# Fitting a nanobody to the strands and loop of an S1 domain

This site asks a binder to handle oily and charged chemistry side by side. On an RNA binding S1 domain protein from Actinomycetes, aliphatic side chains on neighboring strands lie close to an arginine and to aspartates. Covering the hydrophobic surface should pay, but any charge buried along the way loses water and needs a partner in return.

Target sequence: MPHQDGAHSAWDLFVAGHEVGDVLIAPVTKAVPVGVFVRLSKTIEGLVHQDSLSGAPDVGDLLRVRIDEIDRTRRRVRLSAS

Starting nanobody: QVQLQESGGGLVQAGGSLRLSCAAAGRTVSSYAMGWFRQAPGKEREFVGTMDPDGTVTYYADSVKGRFIISRDNAKNTVYLQMNSLKPEDTAVYYCAAEKEAIIRRKSWPYWGQGTQVTVSS

Folding the sequences together gives this model.
């Protein structure tokens, strides 16, 4: 975690500015068997599970996504394509 | 099928502003993700930015973020690109495009306008 030492880490700024249900447009950074990762900020990625995808996006494609869960313990964001 | 026509291009000094328009016909702009692309001489066409069908979220290429703003007027069925703090490297033909799919390809969209020239001089 590149920002673990700061009072206002990138993670802290993200969770202060977002909530479950928010809609974003985000680029795909990596495809994995269970879905795709998308870039939410310079240092934050989220997972879009394949069940919400209508096709097979390539790296660099944009997805319209909704935040389904912000896991503060694991510092993970889970999203669905919407 | 939607038809798109850009306008508003021209010559502008570095640091200046221009607003491009993309008038749509055949379908409403609110049925599509609307996007802007540009192509400089001798370069591949590059993505500039997009607005979702609801008109509530946008995404911009890093090279224009903070300087360019996409907006729309549903009554006129028109999408705009406000370009501020223009630089010589912004010189290109600008294209409006439309995409209906949930996956928005960065390089290939099904519907395109004819383009409008923007030239930024120093």
């Amino acid at each position: 975690m590149p920002h673990q030492d700061g009072a206002h880490s990138a993670w802290d700024l993200f969770v202060a500015g977002h909530e479950v249900g928010d809609v974003l447009i985000a680029p795909v950074t990596k495809a994995v068997p269970v879905g795709v990762f998308v870039r939410l900020s310079k240092t934050i990625e989220g997972l879009v599970h394949q069940d919400s995808l209508s096709g097979a996006p390539d790296v660099g494609d944009l997805l319209r996504v909704r935040i389904d869960e912000i896991d503060r313990t694991r510092r993970r964001v889970r999203l669905s394509a919407s | 099928q939607v038809q798109l026509q850009e306008s508003g291009g021209g010559l502008v000094q570095a640091g200046g502003s221009l607003r491009l328009s993309c008038a749509a016909a055949g379908r409403t702009v609110s049925s599509y993700a609307m996007g802007w692309f540009r192509q400089a001489p001798g370069k591949e066409r590059e993505f500039v930015g997009t607005m979702d069908p609801d008109g509530t979220v946008t995404y911009y290429a890093d090279s224009v973020k903070g300087r360019f703003i996409i907006s729309r007027d549903n009554a006129k069925n028109t999408v705009y690109l406000q370009m501020n703090s223009l630089k010589p490297e912004d010189t290109a033909v600008y294209y409006c495009a439309a995409e209906k799919e949930a996956i928005i390809r960065r390089k290939s969209w099904p519907y395109w306008g004819q383009g409008t020239q923007v030239t930024v001089s120093s």

All structures and binding effects here come from computed models of the complex, and none has been measured. Numbering runs sequentially along each chain, without an antibody scheme. Mutations are always in the binder, and each mutant is built on the best design so far.

## 1. Asp52Glu and Ile104Met

In CDR2, Asp52 forms a salt bridge with target Arg64. In CDR3, Ile104 rests on target Leu62 and shares a backbone hydrogen bond with it. Seemingly, this mutant's predicted affinity is lower than the starting design's.

The model finds no reliable binding arrangement. Both mutations keep the general chemistry but add reach and flexibility, which may suit closely spaced partners poorly.

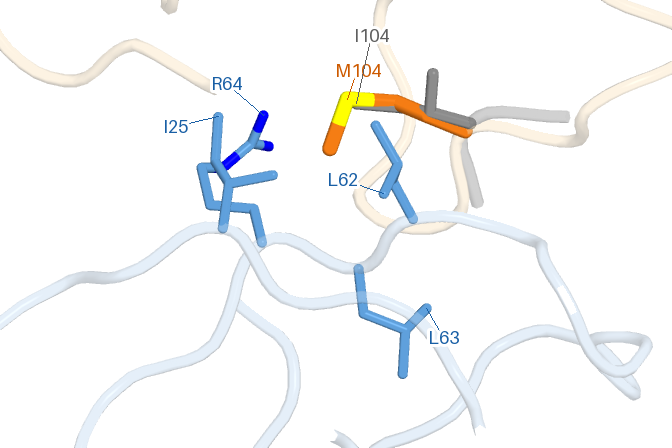
Ile104Met near target Ile25, Leu62, Leu63 and Arg64, with the old side chain gray, the new one orange and the target's residues blue. Dashes in these pictures mark polar contacts in a single prediction; the text follows the consensus of the predictions, so the two can differ.

## 2. Val57Met and Ile103Phe

Val57 lies against target Val23 and Ile25, while Ile103 nestles among target Gly55, Pro57, Asp61 and Leu63. It seems from the prediction that this mutant binds less strongly than the starting design.

Its placement is uncertain. Both replacements are hydrophobic but larger, so crowding at either spot is plausible.

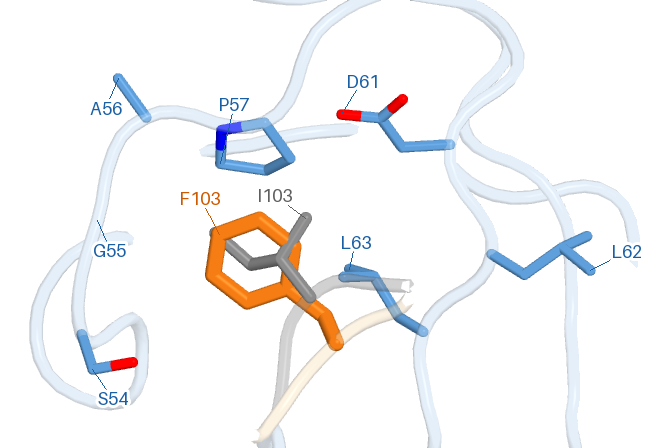
Ile103Phe beside target Gly55, Pro57, Asp61 and Leu63.

## 3. Tyr59Arg, Ile104Ser, Arg105Lys and Arg106Tyr

Tyr59 covers target Ile25, Pro27 and Leu62, and Ile104 also meets Leu62. Arg105 pairs with target Asp58 and Asp61, and Arg106 leans on target Gly60. What follows from these changes is a large predicted impairment of binding.

No dependable complex emerges. Putting a charge and a small hydroxyl group over hydrophobic Leu62 looks costly, though the mutations cannot be judged separately.

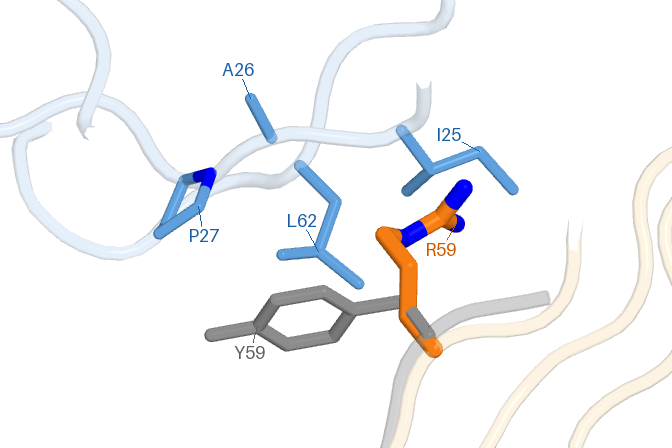
Tyr59Arg, laid onto the earlier design's pose, with target Ile25, Pro27 and Leu62.

## 4. Asp52Trp, Val57Met, Ile103Leu and Arg106Tyr

The original residues contact the target at Arg64 (Asp52), Val23 and Ile25 (Val57), the hollow around Pro57 and Leu63 (Ile103), and Gly60 (Arg106). Against the target, this mutant is predicted to perform far worse than the starting design.

The model cannot place it with confidence. Tryptophan removes a countercharge for Arg64 and adds considerable bulk, one possible cause among several.

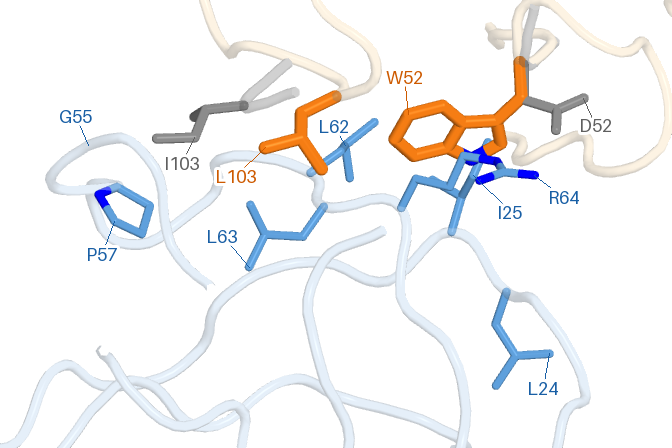
Ile103Leu and Asp52Trp, overlaid on the earlier pose, near target Pro57, Leu63 and Arg64.

## 5. Tyr59Met and Arg106Ile

These replace the ring lying over target Ile25, Pro27 and Leu62, and the arginine next to target Gly60. The mutant's computed affinity appears far lower than the starting design's.

There is no trustworthy pose to inspect. Methionine may be a poor substitute for a broad, rigid ring, and isoleucine offers no polar groups to the nearby target backbone.

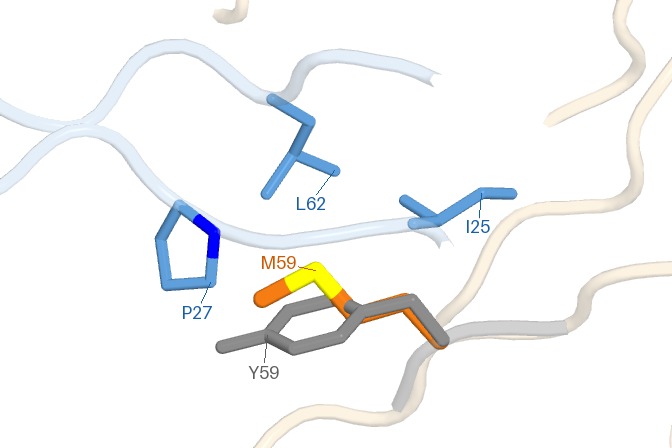
Tyr59Met, superimposed on the earlier pose, with target Ile25, Pro27 and Leu62.

## 6. Pro53Ala and Val57Ala

Pro53 has no persistent contact with the target, and Val57 touches target Val23 and Ile25. In the model, this mutant seems to bind more strongly than the starting design, and it becomes the best design so far.

Ala53 still makes no steady contact, but Ala57 meets target Leu24 as well as Val23 and Ile25. A smaller side chain reaching more of the strand suggests that CDR2 settles closer. Losing the proline may also help the loop adjust.

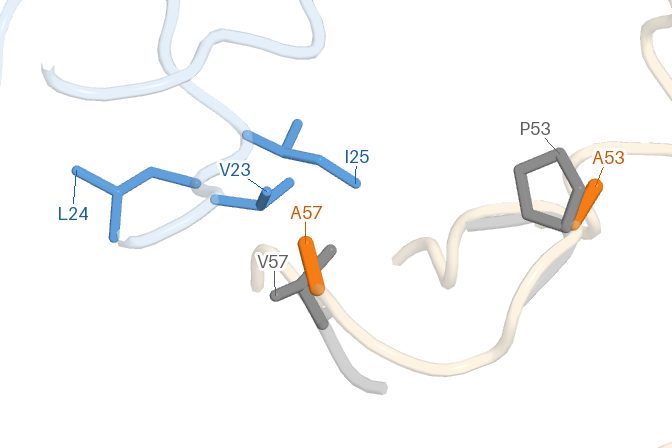
Val57Ala and Pro53Ala, with target Val23, Leu24 and Ile25.

## 7. Ala57Leu, Lys100Arg, Ala102Gly and Ile103Val

Ala57 sits on target Val23, Leu24 and Ile25, and Ile103 fills the hollow by target Pro57. Lys100 has no steady partner, and Ala102 grazes target Ser54 and Arg64. The predicted result is a severe impairment relative to the best design so far.

Leu57 keeps alanine's contacts and reaches target Arg64, but binder Thr50 loses its contact with target Ile25, and Asp52 its packing against Arg64. Val103 retains target Asp61 and Leu63 while losing Gly55 and Pro57. Arg100 and Gly102 make no lasting contact. Leucine may displace its neighbors while valine underfills the hollow.

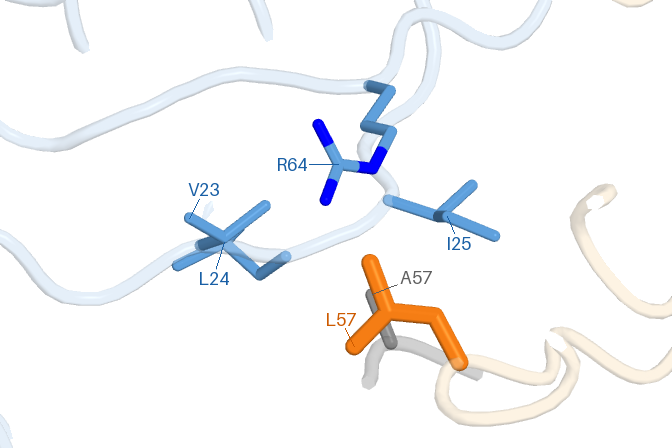
Ala57Leu against target Val23, Leu24, Ile25 and Arg64.

## 8. Ala57Ser, Thr58Asp, Tyr59Leu and Ile104Val

Ala57, Thr58 and Tyr59 all lie along target Ile25, Thr58 only lightly, and Tyr59 and Ile104 share target Leu62. This mutant performs far worse in the prediction than the best design so far.

Its docking is unresolved. Adding polar groups beside Ile25 while shrinking the side chains over Leu62 probably weakens the hydrophobic center.

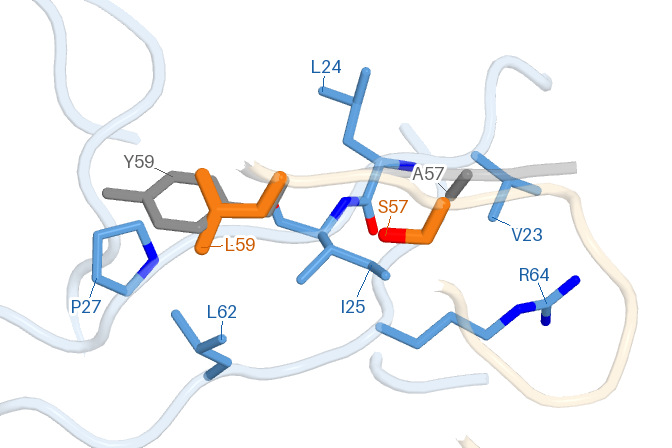
Tyr59Leu and Ala57Ser, placed on the earlier pose, with target Val23, Ile25, Pro27 and Leu62.

## 9. Asp54Glu and Tyr59Arg

Asp54, like Asp52, forms a salt bridge with target Arg64, and Tyr59 spans target Ile25, Pro27 and Leu62. Seemingly, the modelled affinity is much lower than that of the best design so far.

No convincing pose appears. As in mutant 3, arginine brings a charge to a nonpolar patch, although the longer acid at position 54 could also contribute.

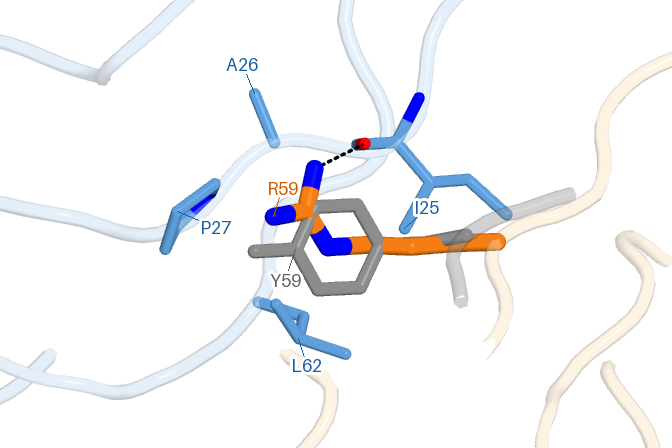
Tyr59Arg next to target Ile25, Ala26, Pro27 and Leu62.

## 10. Thr50Trp, Thr56Phe, Thr58Ile and Ile104Asn

Thr50 contacts target Ile25, Thr58 brushes it, and Thr56 hydrogen bonds to target Arg64. Ile104 holds target Leu62. It seems that this mutant is expected to bind far less strongly than the best design so far.

The model settles on no clear arrangement. Large rings may not fit along CDR2, and asparagine is a poor chemical match for leucine.

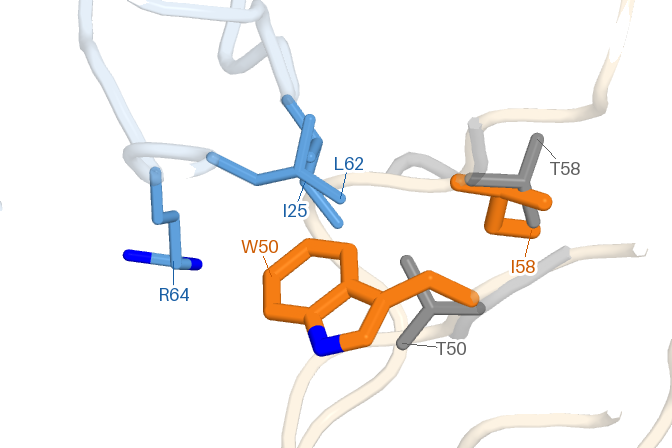
Thr50Trp and Thr58Ile, laid onto the earlier pose, near target Ile25, Leu62 and Arg64.

## 11. Asp52Ser, Tyr59Trp, Arg105Leu and Arg106Gln

Asp52 pairs with target Arg64, and Arg105 with target Asp61. Tyr59 covers the patch around target Pro27, while Arg106 skims target Gly60 and Asp61. These changes bring a large loss of predicted binding.

The pose is again uncertain. Removing charge partners on both sides of the site is a likely cause, so this says little about tryptophan itself.

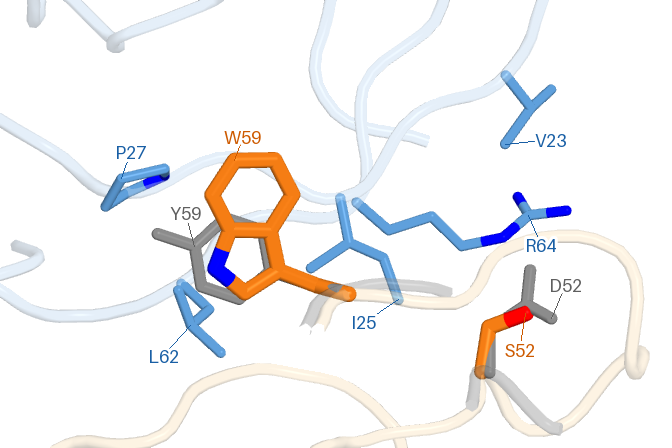
Tyr59Trp and Asp52Ser, overlaid on the earlier pose, with target Ile25, Pro27, Leu62 and Arg64.

## 12. Thr50Pro, Asp52Ala, Tyr59Asn and Ala102Ser

Thr50 and Tyr59 both touch target Ile25, Asp52 bridges to target Arg64, and Ala102 has only glancing contacts. Against the target, this mutant is computed to do far worse than the best design so far.

The binder shifts. Pro50 still meets Ile25, and Asn59 hydrogen bonds to that residue's backbone. Ser102 makes backbone contacts through hydrogen bonds to target Arg64 and Ser82, and touches target Ala81. However, Ala52 has no steady partner, binder Asp54 loses its salt bridge, and Ala57 leaves target Val23 and Leu24. The new hydrogen bonds apparently cannot repay the lost charge pairing and packing.

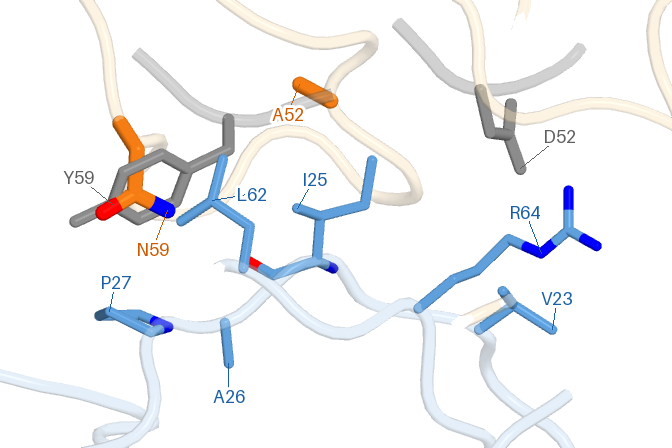
Tyr59Asn and Asp52Ala with target Ile25, Pro27, Leu62 and Arg64.

## 13. Ala57Val and Lys100Arg

Ala57 meets target Val23, Leu24 and Ile25, whereas Lys100 has no regular contact. This mutant's predicted affinity appears lower than that of the best design so far.

Val57 keeps Val23 and Ile25 but loses Leu24, and Arg100 finds no steady partner. This mirrors mutant 6 and supports a preference for alanine at 57, although an indirect effect of Arg100 remains possible.

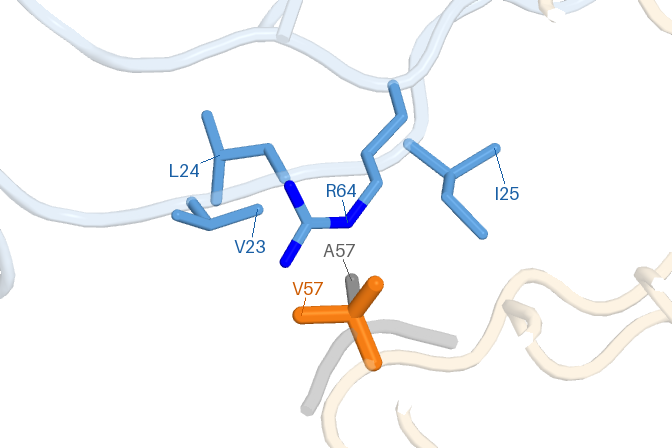
Ala57Val beside target Val23, Leu24, Ile25 and Arg64.

## 14. Ala33Val, Thr56Ile, Thr58Ser and Ala102Gly

Ala33, in CDR1, makes no steady target contact. Thr56 hydrogen bonds to target Arg64, Thr58 grazes target Ile25, and Ala102 grazes target Ser54 and Arg64. The prediction suggests that this mutant binds more strongly than the best design so far, so all four mutations are kept.

Ile56 gives up the hydrogen bond and lightly touches target Val23 and Arg64. Ser58 still brushes Ile25, Gly102 brushes target Leu62, and Val33 has no steady contact. The unchanged Ile104 now also reaches Ile25, so subtle repacking may explain the gain. Gly102 also appeared in mutant 7, a reminder that a combination's result need not apply to each member.

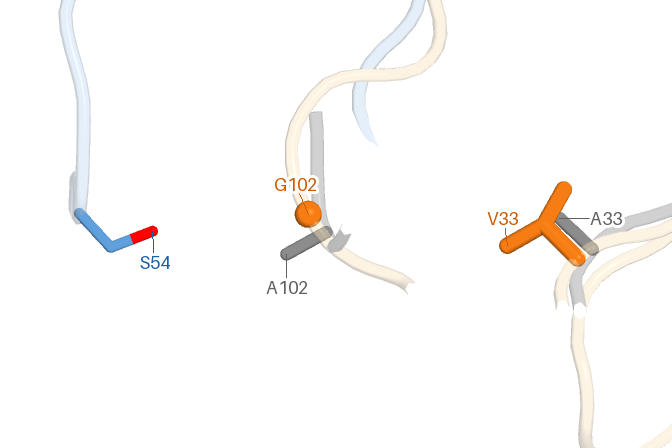
Ala102Gly and Ala33Val, shown with target Ser54.

## 15. Thr50Phe and Asp54Gln

Thr50 rests against target Ile25, and Asp54 pairs with target Arg64. What follows from changing them is a major impairment of modelled binding.

No reliable complex is obtained. Glutamine cannot balance arginine's charge, and phenylalanine, like tryptophan earlier, may be too large at position 50.

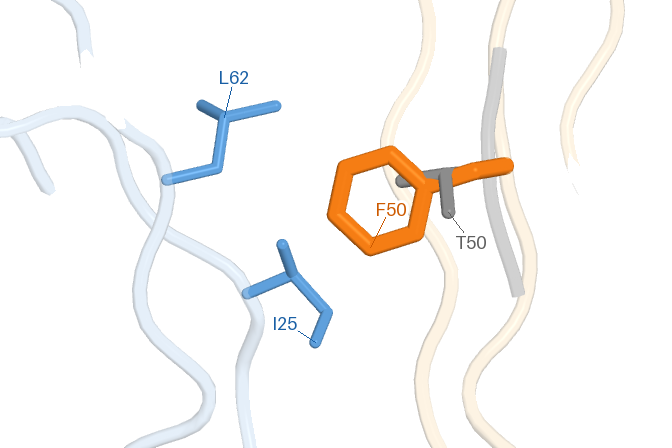
Thr50Phe near target Ile25 and Leu62.

## 16. Ile103Leu and Ile104Val

Ile103 sits among target Gly55, Pro57, Asp61 and Leu63. Ile104 touches target Ile25 and Leu62, with a backbone hydrogen bond to the latter. This mutant is predicted to perform worse than the best design so far.

The pose moves, and CDR3 appears to slip by one residue. Val104 takes over contacts with Pro57, Asp61 and Leu63, while Leu103 moves to target Ala81 and Ser82 and bonds to the backbone of target Arg64. Binder Arg105 inherits the backbone bond to Leu62. Binder Arg106 replaces it as Asp61's salt-bridge partner, losing its own hydrogen bond to target Gly60. The isoleucines' shapes probably help set this alignment.

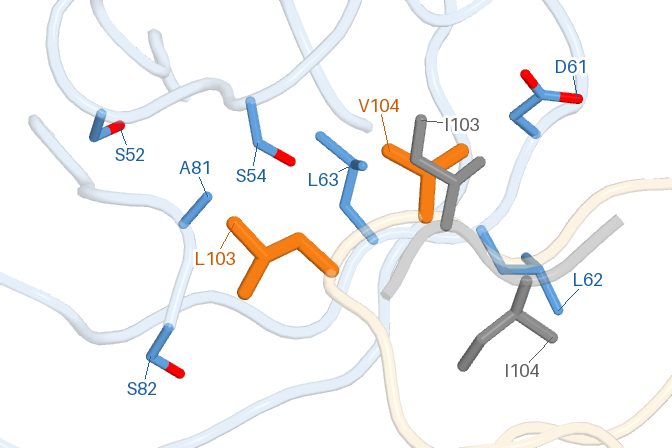
Ile103Leu and Ile104Val, with the old binder laid onto the new pose, near target Asp61, Leu62, Leu63, Ala81 and Ser82.

## 17. Glu99Met and Arg105Lys

Glu99 has no steady target contact, and Arg105 forms salt bridges with target Asp58 and Asp61. Seemingly, this mutant's predicted affinity is higher than that of the best design so far, and it takes over that role.

Lys105 preserves the salt bridges, Met99 makes no steady contact, and binder Ile56 now sits more firmly on target Val23. The contacts do not reveal which mutation helps. They do show that lysine is tolerated at 105, which mutant 3 could not.

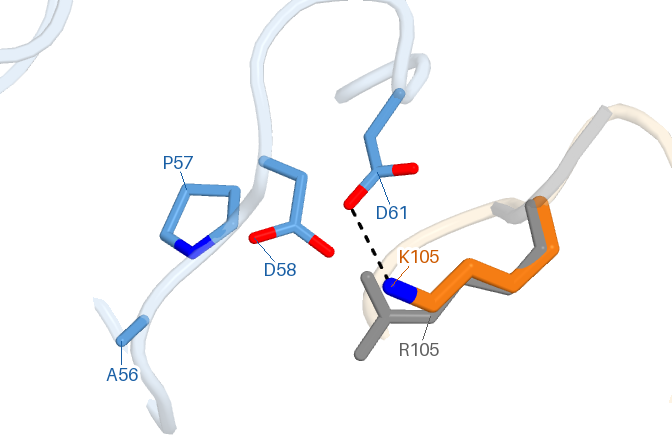
Arg105Lys with target Ala56, Pro57, Asp58 and Asp61.

## 18. Asp52Tyr, Asp54Gln, Ala57Gly and Lys105Glu

Asp52 and Asp54 pair with target Arg64, Ala57 touches target Val23, Leu24 and Ile25, and Lys105 pairs with target Asp58 and Asp61. It seems from the model that this mutant binds far less strongly than the best design so far.

It has no well-defined pose. Arg64 loses its acidic partners, and a glutamate in lysine's place would face like charges, so electrostatics is the likeliest explanation.

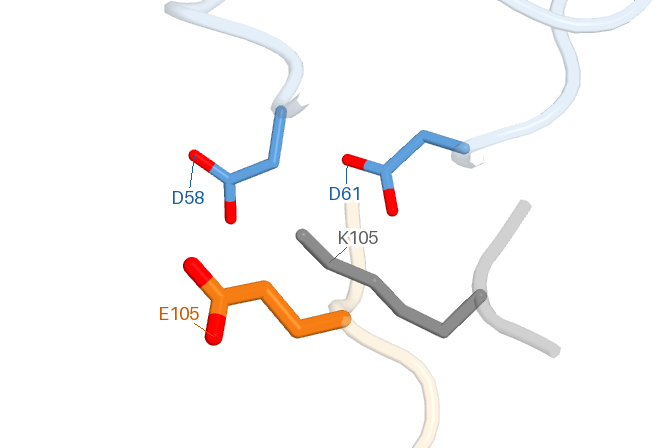
Lys105Glu, superimposed on the earlier pose, beside target Asp58 and Asp61.

## The resulting design

The best design overall is mutant 17, carrying Ala33Val, Pro53Ala, Thr56Ile, Val57Ala, Thr58Ser, Glu99Met, Ala102Gly and Arg105Lys. Its interface is confidently modelled, and its predicted binding is far better than the starting design's.

Final sequence: QVQLQESGGGLVQAGGSLRLSCAAAGRTVSSYVMGWFRQAPGKEREFVGTMDADGIASYYADSVKGRFIISRDNAKNTVYLQMNSLKPEDTAVYYCAAMKEGIIKRKSWPYWGQGTQVTVSS

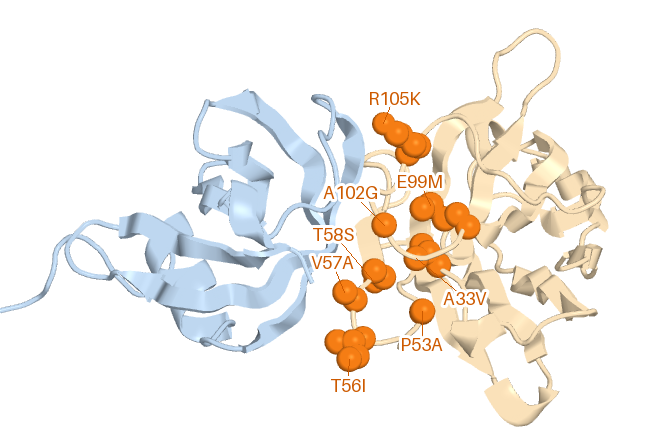
The final complex, with the target pale blue, the binder pale orange and side chains that differ from the start as orange spheres.

## What this target wants from a binder

The predictions favor a closely fitted hydrophobic center. Binder Phe47 (in the framework), Thr50, Tyr59 and Ile104 together cover target Ile25, Pro27 and Leu62. Alanine at 57 lies against target Val23, Leu24 and Ile25, with Ile56 alongside on Val23. Ile103 fills the hollow by target Pro57 and Leu63, while the backbone of Ile104 bonds to Leu62.

Around that center, they favor matched charges: aspartates at 52 and 54 for target Arg64, and lysine or arginine at 105 for target Asp58 and Asp61. Binder Arg106 adds a hydrogen bond to the backbone of target Gly60 and touches Leu62.

They disfavor designs with large rings at 50 or 52, anything bigger than alanine at 57, lost or reversed charges, or replacements for Tyr59, Ile103 or Ile104, even conservative ones. Every mutant combines mutations, so these individual preferences remain inferences. The predicted gains come from modest changes that leave the central contacts and salt bridges in place.